Side-chain changes in a minibinder against a Kribbella peptidase M48 domain protein

A binder for this site has to cover a largely nonpolar, mostly helical surface while also accommodating the polar and charged groups scattered across it. The target is a peptidase M48 domain-containing protein from Kribbella jiaozuonensis, and the binder is a helical protein of 88 residues. All structures and binding effects described here come from computation, not experiment.

Target sequence: MKEQHGRWIRGPGQNQIELAPALVADPVALIAIYAHEVGHELLLGSDRISLTRRPDHEPLTDLITVFYGLGIFTANAAYERRPRPNGRGKQPMARGYLREAALAEALAYYALLRGERRPDWDRHLDPPVRRGMRNQLAILHR

Starting binder sequence: MSIKELLEQLLDKIIEFFELILENPPKDEDSKKKLKKLIEEVQKDQVKLYEEIKKESSSGSLDDEKNFDLEKIIEKKISKISKKFLKK

The two are predicted to dock like this:
Amino acid sequence: MKEQHGRWIRGPGQNQIELAPALVADPVALIAIYAHEVGHELLLGSDRISLTRRPDHEPLTDLITVFYGLGIFTANAAYERRPRPNGRGKQPMARGYLREAALAEALAYYALLRGERRPDWDRHLDPPVRRGMRNQLAILHR
Amino acid sequence: MSIKELLEQLLDKIIEFFELILENPPKDEDSKKKLKKLIEEVQKDQVKLYEEIKKESSSGSLDDEKNFDLEKIIEKKISKISKKFLKK
């Protein structure tokens, strides 16, 4: 009861995020939620992806947040424990739409596109996604 | 720099990044060089912001009022992006 999450609300002409600021205690998750919303505006606002024609739009939205520079926030927020995991409840956007392996692979391609074999920023990734990213990046450099 | 300032700076650079690739896709070497530099700056700013958040979280100096300020900054920037790209 004392822990609630933000949620994303679509409105005509503008998307909105409804947050209970007193209840959001995790700024990493907060930024990851807003990264996701930025991704929506970039994909949907340019009319490149239709929600009704792309059932994969939510995972795609999280994927592009990695490539535009919020991947540490997206990856670390995706698997942070929710305060109420018995919530049949609801999955606020803060939990993300990509599995850990997909996030790790996206981060590895992000590093590859930047020309990085051993990116120093991967030390900030939570250990499971960091290990996956390093493994994938090593494969990509073979 | 404060978390608020780092966040504003990062989001402004993300907006500039998307302005470059969506409205004026880079075709010449000067535009590609500008885009590459911006991508590098965005990554450095992401790392700085993450480090500052973890530092203040560890010291207990990041509270609900600061988080609310962050939310307002982000909502303002998203609204700016939405107005810019949805009208097209």
């Amino acid at each position: 009861m004392k822990e609630q999450h933000g949620r994303w609300i679509r409105g005509p002409g503008q998307n909105q995020i409804e947050l209970a600021p007193a209840l959001v205690a995790d700024p990493v998750a907060l930024i990851a939620i807003y990264a996701h919303e930025v991704g929506h505006e970039l994909l949907l606002g340019s009319d490149r992806i239709s929600l009704t024609r792309r059932p994969d739009h939510e995972p795609l939205t999280d994927l592009i947040t990695v490539f535009y520079g919020l991947g540490i926030f997206t990856a670390n927020a995706a698997y942070e424990r929710r305060p109420r995991p018995n919530g049949r409840g609801k999955q606020p956007m803060a939990r993300g739409y990509l599995r850990e392996a997909a996030l790790a692979e996206a981060l590895a391609y992000y590093a590859l596109l930047r020309g990085e074999r051993r990116p120093d920023w991967d030390r900030h990734l939570d250990p499971p996604v960091r290990r996956g990213m390093r493994n994938q990046l090593a494969i990509l450099h073979r | 720099m404060s978390i608020k300032e780092l966040l504003e700076q990062l989001l402004d650079k993300i907006i500039e990044f998307f302005e470059l690739i969506l409205e004026n896709p880079p075709k010449d070497e000067d535009s590609k060089k500008k885009l590459k530099k911006l991508i590098e700056e965005v990554q450095k700013d992401q790392v700085k912001l993450y480090e500052e958040i973890k530092k203040e979280s560890s010291s207990g100096s990041l509270d609900d009022e600061k988080n609310f300020d962050l939310e307002k900054i982000i909502e303002k920037k998203i609204s700016k992006i939405s107005k810019k790209f949805l009208k097209k």

Each step makes one or more changes to the running best, which is initially the starting binder. Changed residues always belong to the binder, and the residues they contact belong to the target.

Step 1. Tyrosine goes in place of Ile53, which rests against the target's Pro27 and Phe73 from helix 2. The variant scores far below the running best and is dropped. No reliable bound arrangement emerges, possibly because the long, rigid ring cannot fit a space that suits a compact aliphatic group.

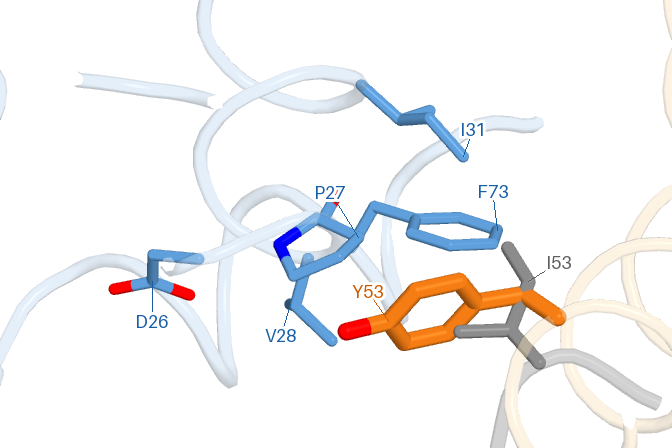
Tyrosine in place of Ile53 near target Pro27 and Phe73, with the old side chain gray, the new one orange and target residues blue. The close-ups each come from a single predicted structure, whose polar contacts are dashed; the text counts only contacts that most of the models share.

Step 2. Methionine is tried in place of Tyr50, a helix 2 residue that lies against Val28, Ile72, Phe73 and His124 and hydrogen-bonds to Asn76. This is predicted to impair binding severely and is not kept. The model finds no dependable placement for the binder. Methionine offers neither a flat ring nor a hydroxyl, and both may matter in this partly polar pocket.

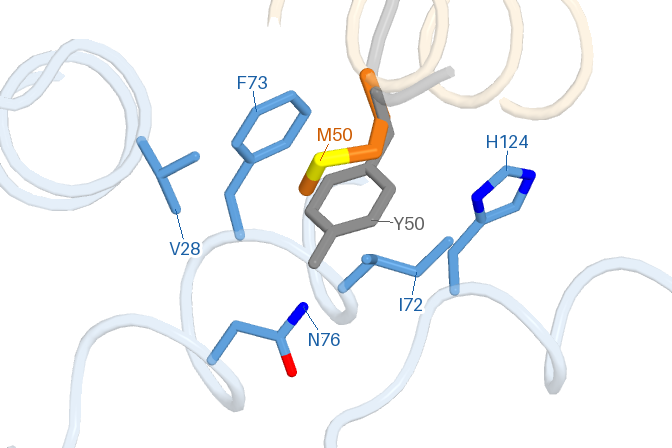
Methionine in place of Tyr50, with target Val28, Ile72, Phe73, Asn76 and His124.

Step 3. On helix 3, leucine goes in place of Ile74, which contacts Tyr34. The change is predicted to improve binding and enters the running best. Leu74 keeps Tyr34 and also reaches Leu30 and Ile31, while the binder's Val47 gains contact with Trp121. Branching farther from the backbone probably lets the same nonpolar volume fill this patch better.

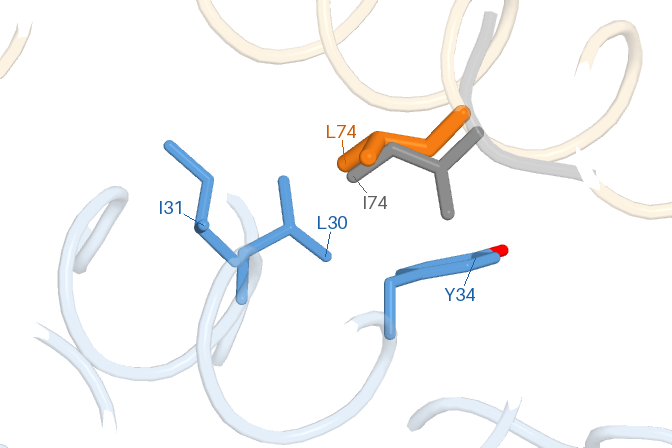
Leucine in place of Ile74, with target Leu30, Ile31 and Tyr34.

Step 4. Aspartate is put in place of Gln46 on helix 2. The glutamine hydrogen-bonds to the backbone of Gly69, Gly71 and Ile72 and nestles against the target from Gly69 to Phe73. The design scores far below the running best and is discarded. Its bound position is unresolved. Aspartate is shorter and cannot donate hydrogen bonds, so it would likely bury a charge while leaving backbone groups unsatisfied.

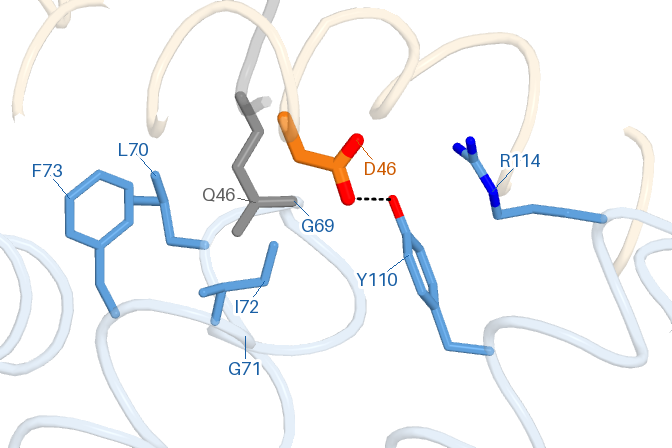
Aspartate in place of Gln46, with the target segment from Gly69 to Phe73.

Step 5. This step combines isoleucine in place of Leu49, histidine in place of Tyr50 and proline in place of Leu74. Leu49 touches Phe73, Tyr50 occupies the pocket by Asn76, and Leu74 covers Leu30, Ile31 and Tyr34. The set is predicted to impair binding greatly and is dropped. No credible complex results. Proline may disrupt helix 3 and histidine may underfill the pocket, but their effects cannot be separated.

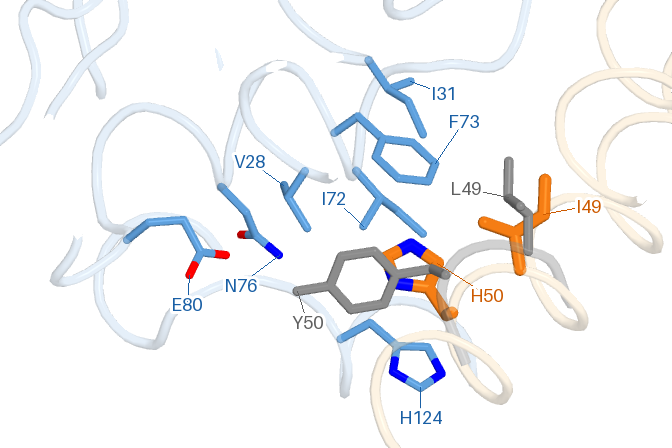
Histidine in place of Tyr50 and isoleucine in place of Leu49, laid onto the earlier design's pose near target Ile72, Phe73 and Asn76.

Step 6. Glutamine goes in place of Glu71, a helix 3 residue that leans on Leu19 in the running best. The variant scores far above that design and replaces it. Gln71 lies against Leu30 and Tyr34 and hydrogen-bonds to the latter. A neutral amide is probably easier than a carboxylate to shield from water beside these hydrophobic side chains.

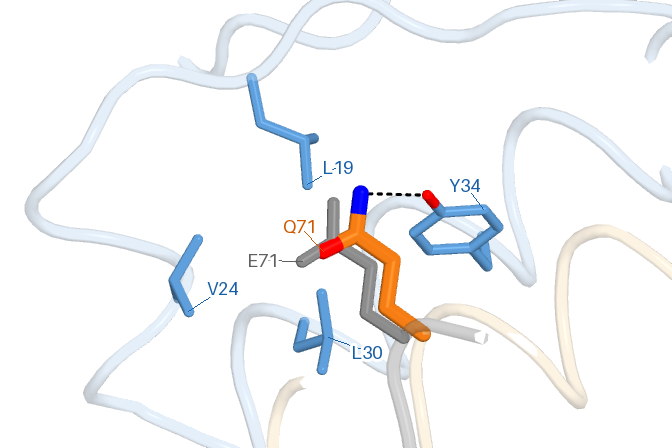
Glutamine in place of Glu71, with target Leu19, Leu30 and Tyr34.

Step 7. Leucine is tested in place of Tyr50, the partner of Val28, Ile72, Phe73, Asn76 and His124. The change is predicted to impair binding sharply and is not adopted. Leu50 retains only Ile72 and Phe73. Elsewhere, despite some new packing, the binder loses hydrogen bonds from Glu51 to His124 and from the Ile39 backbone to Arg114. Hydrophobicity alone apparently cannot replace tyrosine's reach and hydroxyl.

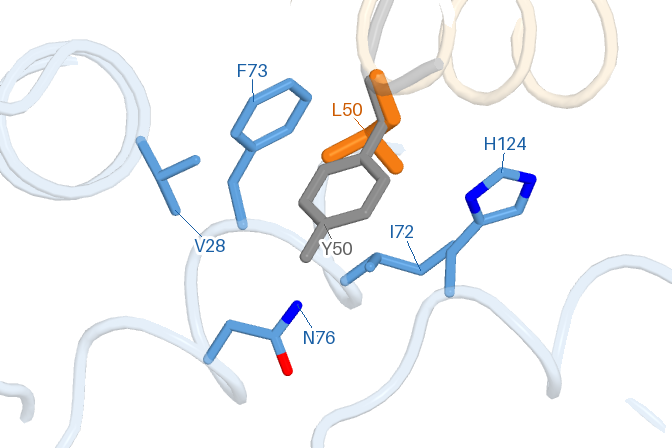
Leucine in place of Tyr50, with target Val28, Ile72, Phe73, Asn76 and His124.

Step 8. Aspartate goes in place of Glu75 on helix 3, which both touches and hydrogen-bonds to Tyr34. The variant scores about level with the running best, which stands. Asp75 makes the same contacts, suggesting that either length of acid can reach the tyrosine.

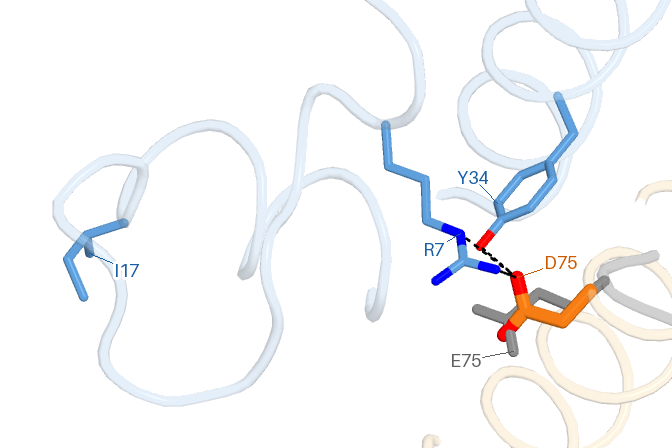
Aspartate in place of Glu75, with target Arg7, Ile17 and Tyr34.

Step 9. The changes are tryptophan in place of Gln46, threonine in place of Glu51 and arginine in place of Leu86. Gln46 bonds to the target backbone, Glu51 forms a salt bridge with Arg123 and a hydrogen bond with His124, and Leu86 grazes Gly45. The combination scores far below the running best and is discarded. The binder has no well-defined position. Crowding by tryptophan in the glutamine's close-fitting site is a plausible cause, although the other changes may contribute.

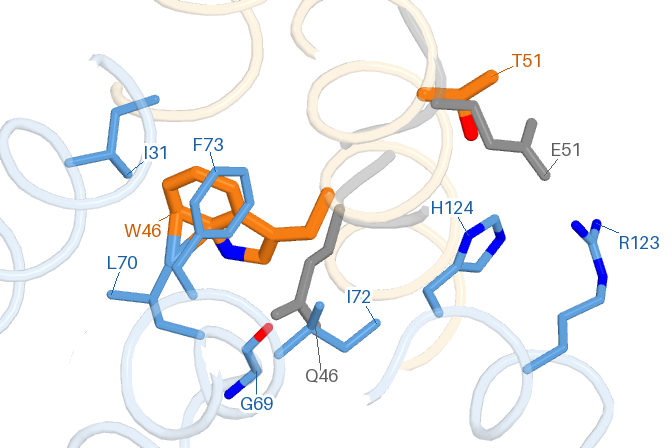
Tryptophan in place of Gln46 and threonine in place of Glu51, with target Gly69, Ile72, Phe73, Arg123 and His124.

Step 10. Histidine goes in place of Gln43, methionine in place of Asn67 and lysine in place of Ser82. Gln43, on helix 2, sits against Tyr110, Arg114 and Trp121 and hydrogen-bonds to Tyr110. On helix 3, Asn67 bonds to the Val24 backbone and Ser82 to Glu41. Together the changes are predicted to improve binding, and all are carried forward. His43 hydrogen-bonds to Tyr110, Arg114 and Trp121, Met67 spreads over Ala25, Asp26, Pro27 and Leu30, and Lys82 rests on Glu41. The binder's Glu40 gains a salt bridge to Arg114 as the Ile39 backbone loses its bond there. Both the added polar bonds and the wider packing could help, but no single change can be credited.

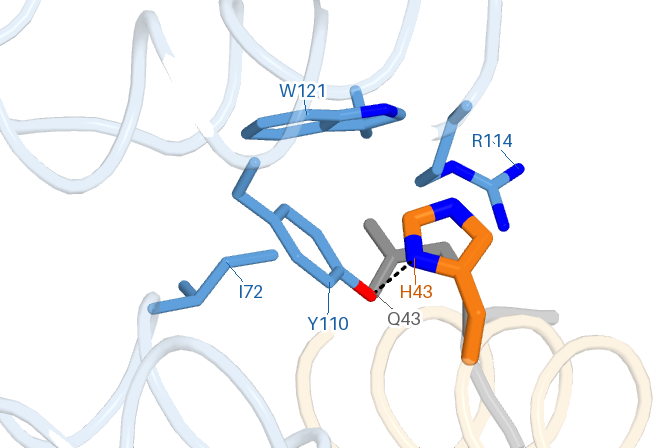
Histidine in place of Gln43, with target Tyr110, Arg114 and Trp121.

Step 11. The variant has methionine in place of Phe18, valine in place of Leu86 and asparagine in place of Lys88. Phe18, on helix 1, contacts Leu42 and Tyr68. In the tail, Leu86 touches Gly45 and Lys88 has no lasting partner. Predicted binding is essentially unchanged, so the running best remains. Met18 keeps the ring's partners and adds Val38, Val86 only skims Glu41 and Gly45, and Asn88 stays free. The binder's Phe85 loses Leu42, so small gains and losses may cancel.

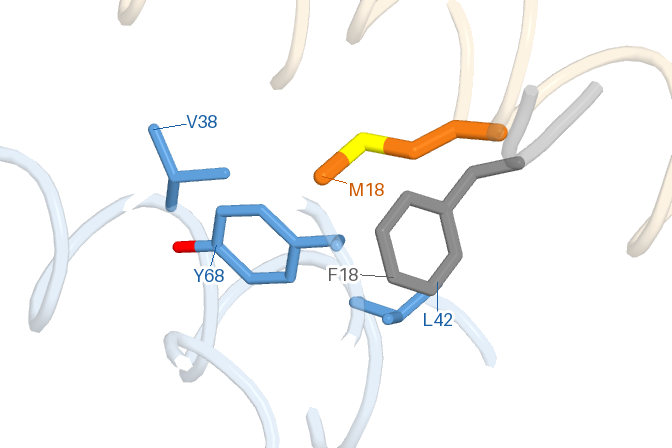
Methionine in place of Phe18, with target Val38, Leu42 and Tyr68.

Step 12. Aspartate is placed on helix 1 in place of Leu10, which contacts the target's Leu70. The design scores below the running best and is dropped. Asp10 hardly reaches Leu70, and the binder's Val47 loses Trp121. A short, charged side chain is probably a poor cover for this hydrophobic spot.

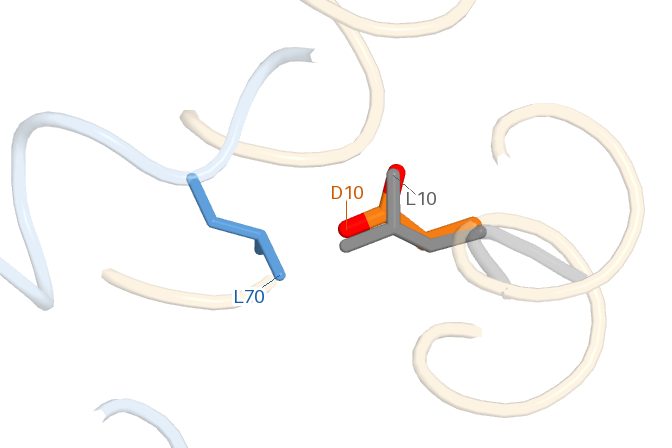
Aspartate in place of Leu10, with target Leu70.

Step 13. Glutamate goes in place of Met67, which spans Ala25, Asp26, Pro27 and Leu30. The change is predicted to impair binding and is not kept. Glu67 contacts Val24, Ala25 and Pro27 but gives up Asp26 and Leu30. Lost nonpolar packing and repulsion from Asp26 are both possible reasons.

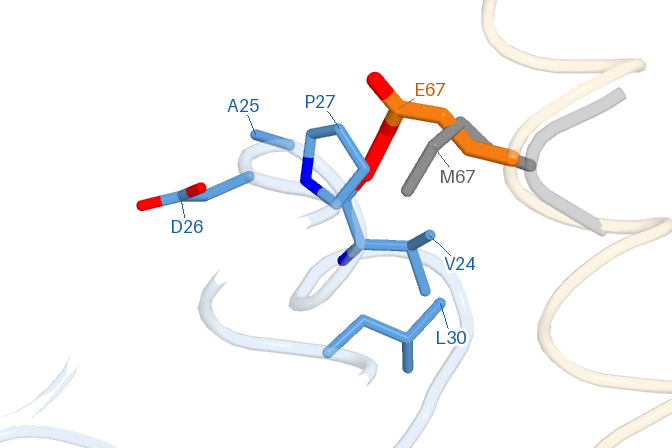
Glutamate in place of Met67, with target Val24, Ala25, Asp26, Pro27 and Leu30.

Step 14. Aspartate in place of Glu75, a hydrogen-bond partner of Tyr34, is now tested alongside the changes from step 10. Predicted binding holds steady, and the running best keeps glutamate. The packing and hydrogen bond again survive the shortening, which probably explains the tie.

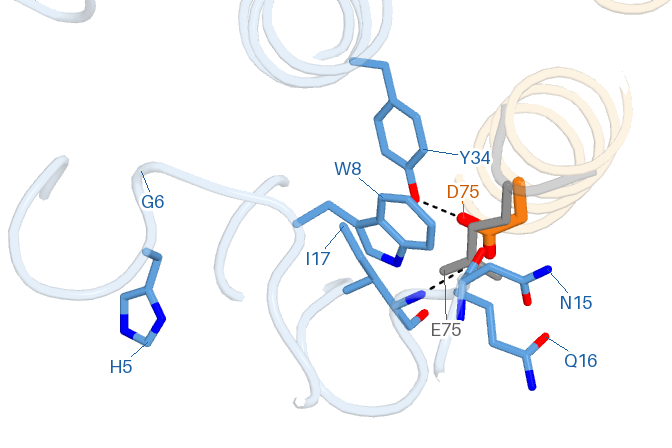
Aspartate in place of Glu75, with target Trp8, Asn15, Ile17 and Tyr34.

Step 15. Glutamine goes in place of Glu40, the helix 2 residue that forms a salt bridge with Arg114. The variant scores about the same as the running best and is not adopted. Gln40 makes only glancing contact with the arginine. The salt bridge therefore seems to add little, perhaps because water competes for both charges.

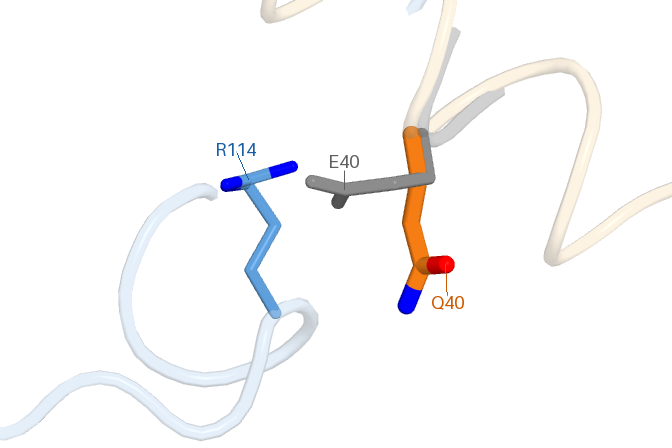
Glutamine in place of Glu40, with target Arg114.

Step 16. Helix 3 receives phenylalanine in place of the binder's Leu70, serine in place of Gln71 and serine in place of Glu75. That leucine brushes Leu30, Gln71 lies on Leu30 and Tyr34, and both Gln71 and Glu75 hydrogen-bond to Tyr34. The set is predicted to impair binding and is dropped. Phe70 remains marginal, Ser71 scarcely reaches either partner, and Ser75 keeps the hydrogen bond without the packing. The binder's Met67 also loses Ala25. Thinner coverage around Tyr34 may outweigh new contacts with Gly45 and Ser46, though no change is isolated.

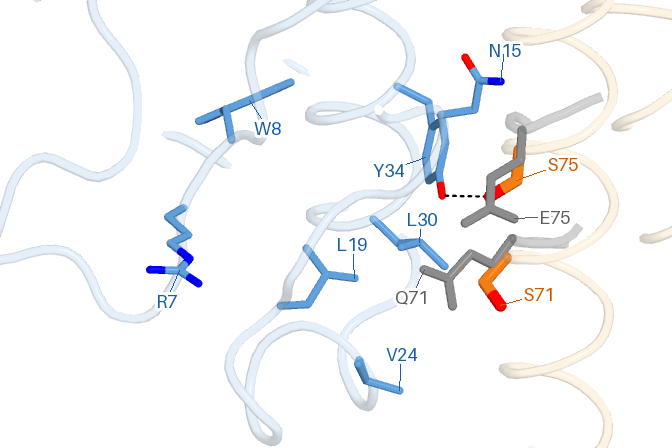
Serine in place of Gln71 and of Glu75, with target Leu19, Leu30 and Tyr34.

Step 17. This step introduces histidine in place of Leu22, aspartate in place of Glu40 and glutamine in place of Glu51. Leu22, on helix 1, touches Arg48 and bonds to it through the backbone. Glu40 pairs with Arg114, and Glu51 with Arg123 and His124. The result scores on a par with the running best, which is retained. His22 has no stable partner, Asp40 preserves its salt bridge, and Gln51 keeps His124 but not Arg123. The Arg48 and Arg123 contacts appear dispensable, at least in this combination.

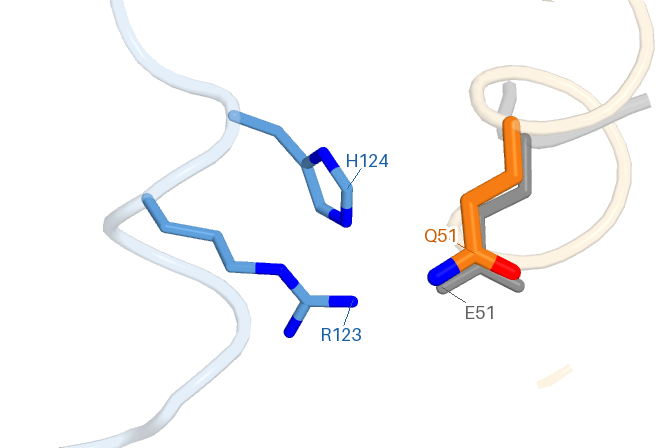
Glutamine in place of Glu51, with target Arg123 and His124.

Step 18. Lysine goes in place of Tyr50, whose ring lies among Val28, Ile72, Phe73 and His124 and which bonds to Asn76. The variant scores below the running best and is discarded. Lys50 keeps the packing partners but not the Asn76 bond, and hydrogen bonds from the binder's His43 to Trp121 and Glu51 to His124 also disappear. The long chain seems to mimic tyrosine's reach without reproducing its shape or polar contact.

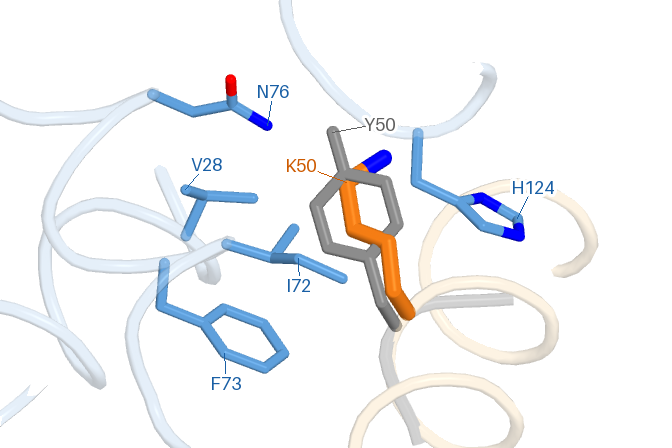
Lysine in place of Tyr50, with target Val28, Ile72, Phe73, Asn76 and His124.

Step 19. The changes are valine in place of Ile14, valine in place of Leu22 and serine in place of Ile53. Ile14, on helix 1, contacts the target's Tyr68 and Leu70, Leu22 meets Arg48, and Ile53 covers Pro27 and Phe73. They are predicted to impair binding and are not kept. Val14 loses Leu70, Val22 only brushes Arg48, and Ser53 loses Phe73, while other contacts shift in both directions. The smaller side chains probably leave gaps, but the cost cannot be assigned to any one.

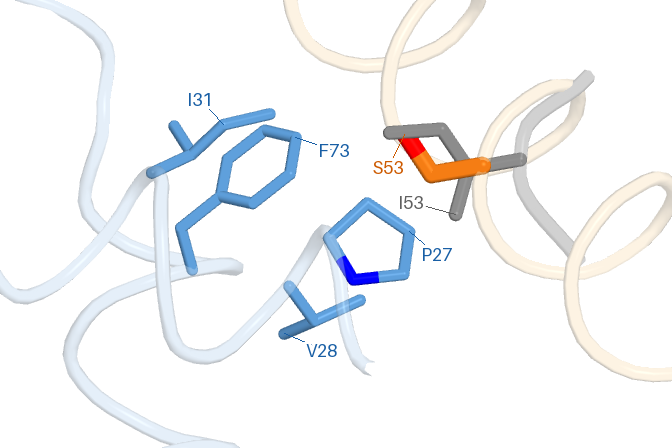
Serine in place of Ile53, with target Pro27, Val28, Ile31 and Phe73.

The best design overall is the one from step 10, carrying His43, Met67, Gln71, Leu74 and Lys82. It scores far above the starting binder, and its interface is modelled with confidence.

Final binder sequence: MSIKELLEQLLDKIIEFFELILENPPKDEDSKKKLKKLIEEVHKDQVKLYEEIKKESSSGSLDDEKMFDLQKILEKKISKIKKKFLKK

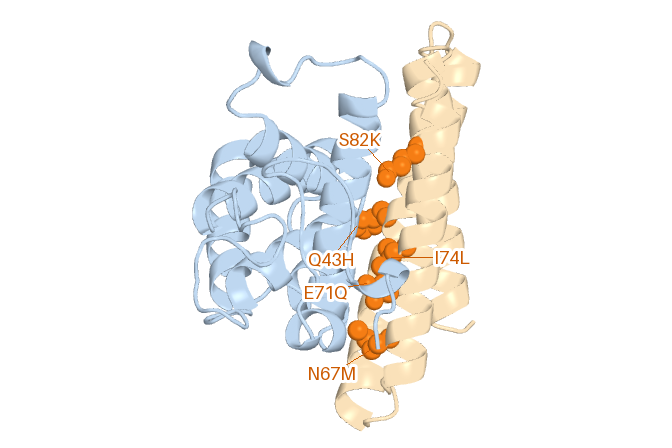
The whole final complex, with the target pale blue, the binder pale orange and the side chains that differ from the start as orange spheres.

The predictions favor a binder anchored by helix 2, with Gln46 bonding to the target backbone around Gly69 to Ile72 and Tyr50 filling the pocket by Phe73 and Asn76. Every variant that alters either position scores below its running best. Nearby, a medium-sized aliphatic residue suits position 53, and histidine at 43 fits Tyr110, Arg114 and Trp121, although it is tested only with other changes.

On helix 3, the predictions favor leucine at 74 and a neutral glutamine at 71 against the target's Leu30 and Tyr34, and methionine over glutamate at 67. Helix 1 appears to need hydrophobic side chains at 10, 14 and 18 to cover the target's Leu42, Tyr68 and Leu70. Position 75 accepts either acid, and the salt bridges from positions 40 and 51 appear optional. They disfavor acids at 10, 46, 67 and 71, bulky rings at 53 and probably 46, and, on evidence from combined changes only, proline within helix 3 or small side chains that uncover the target's nonpolar surface.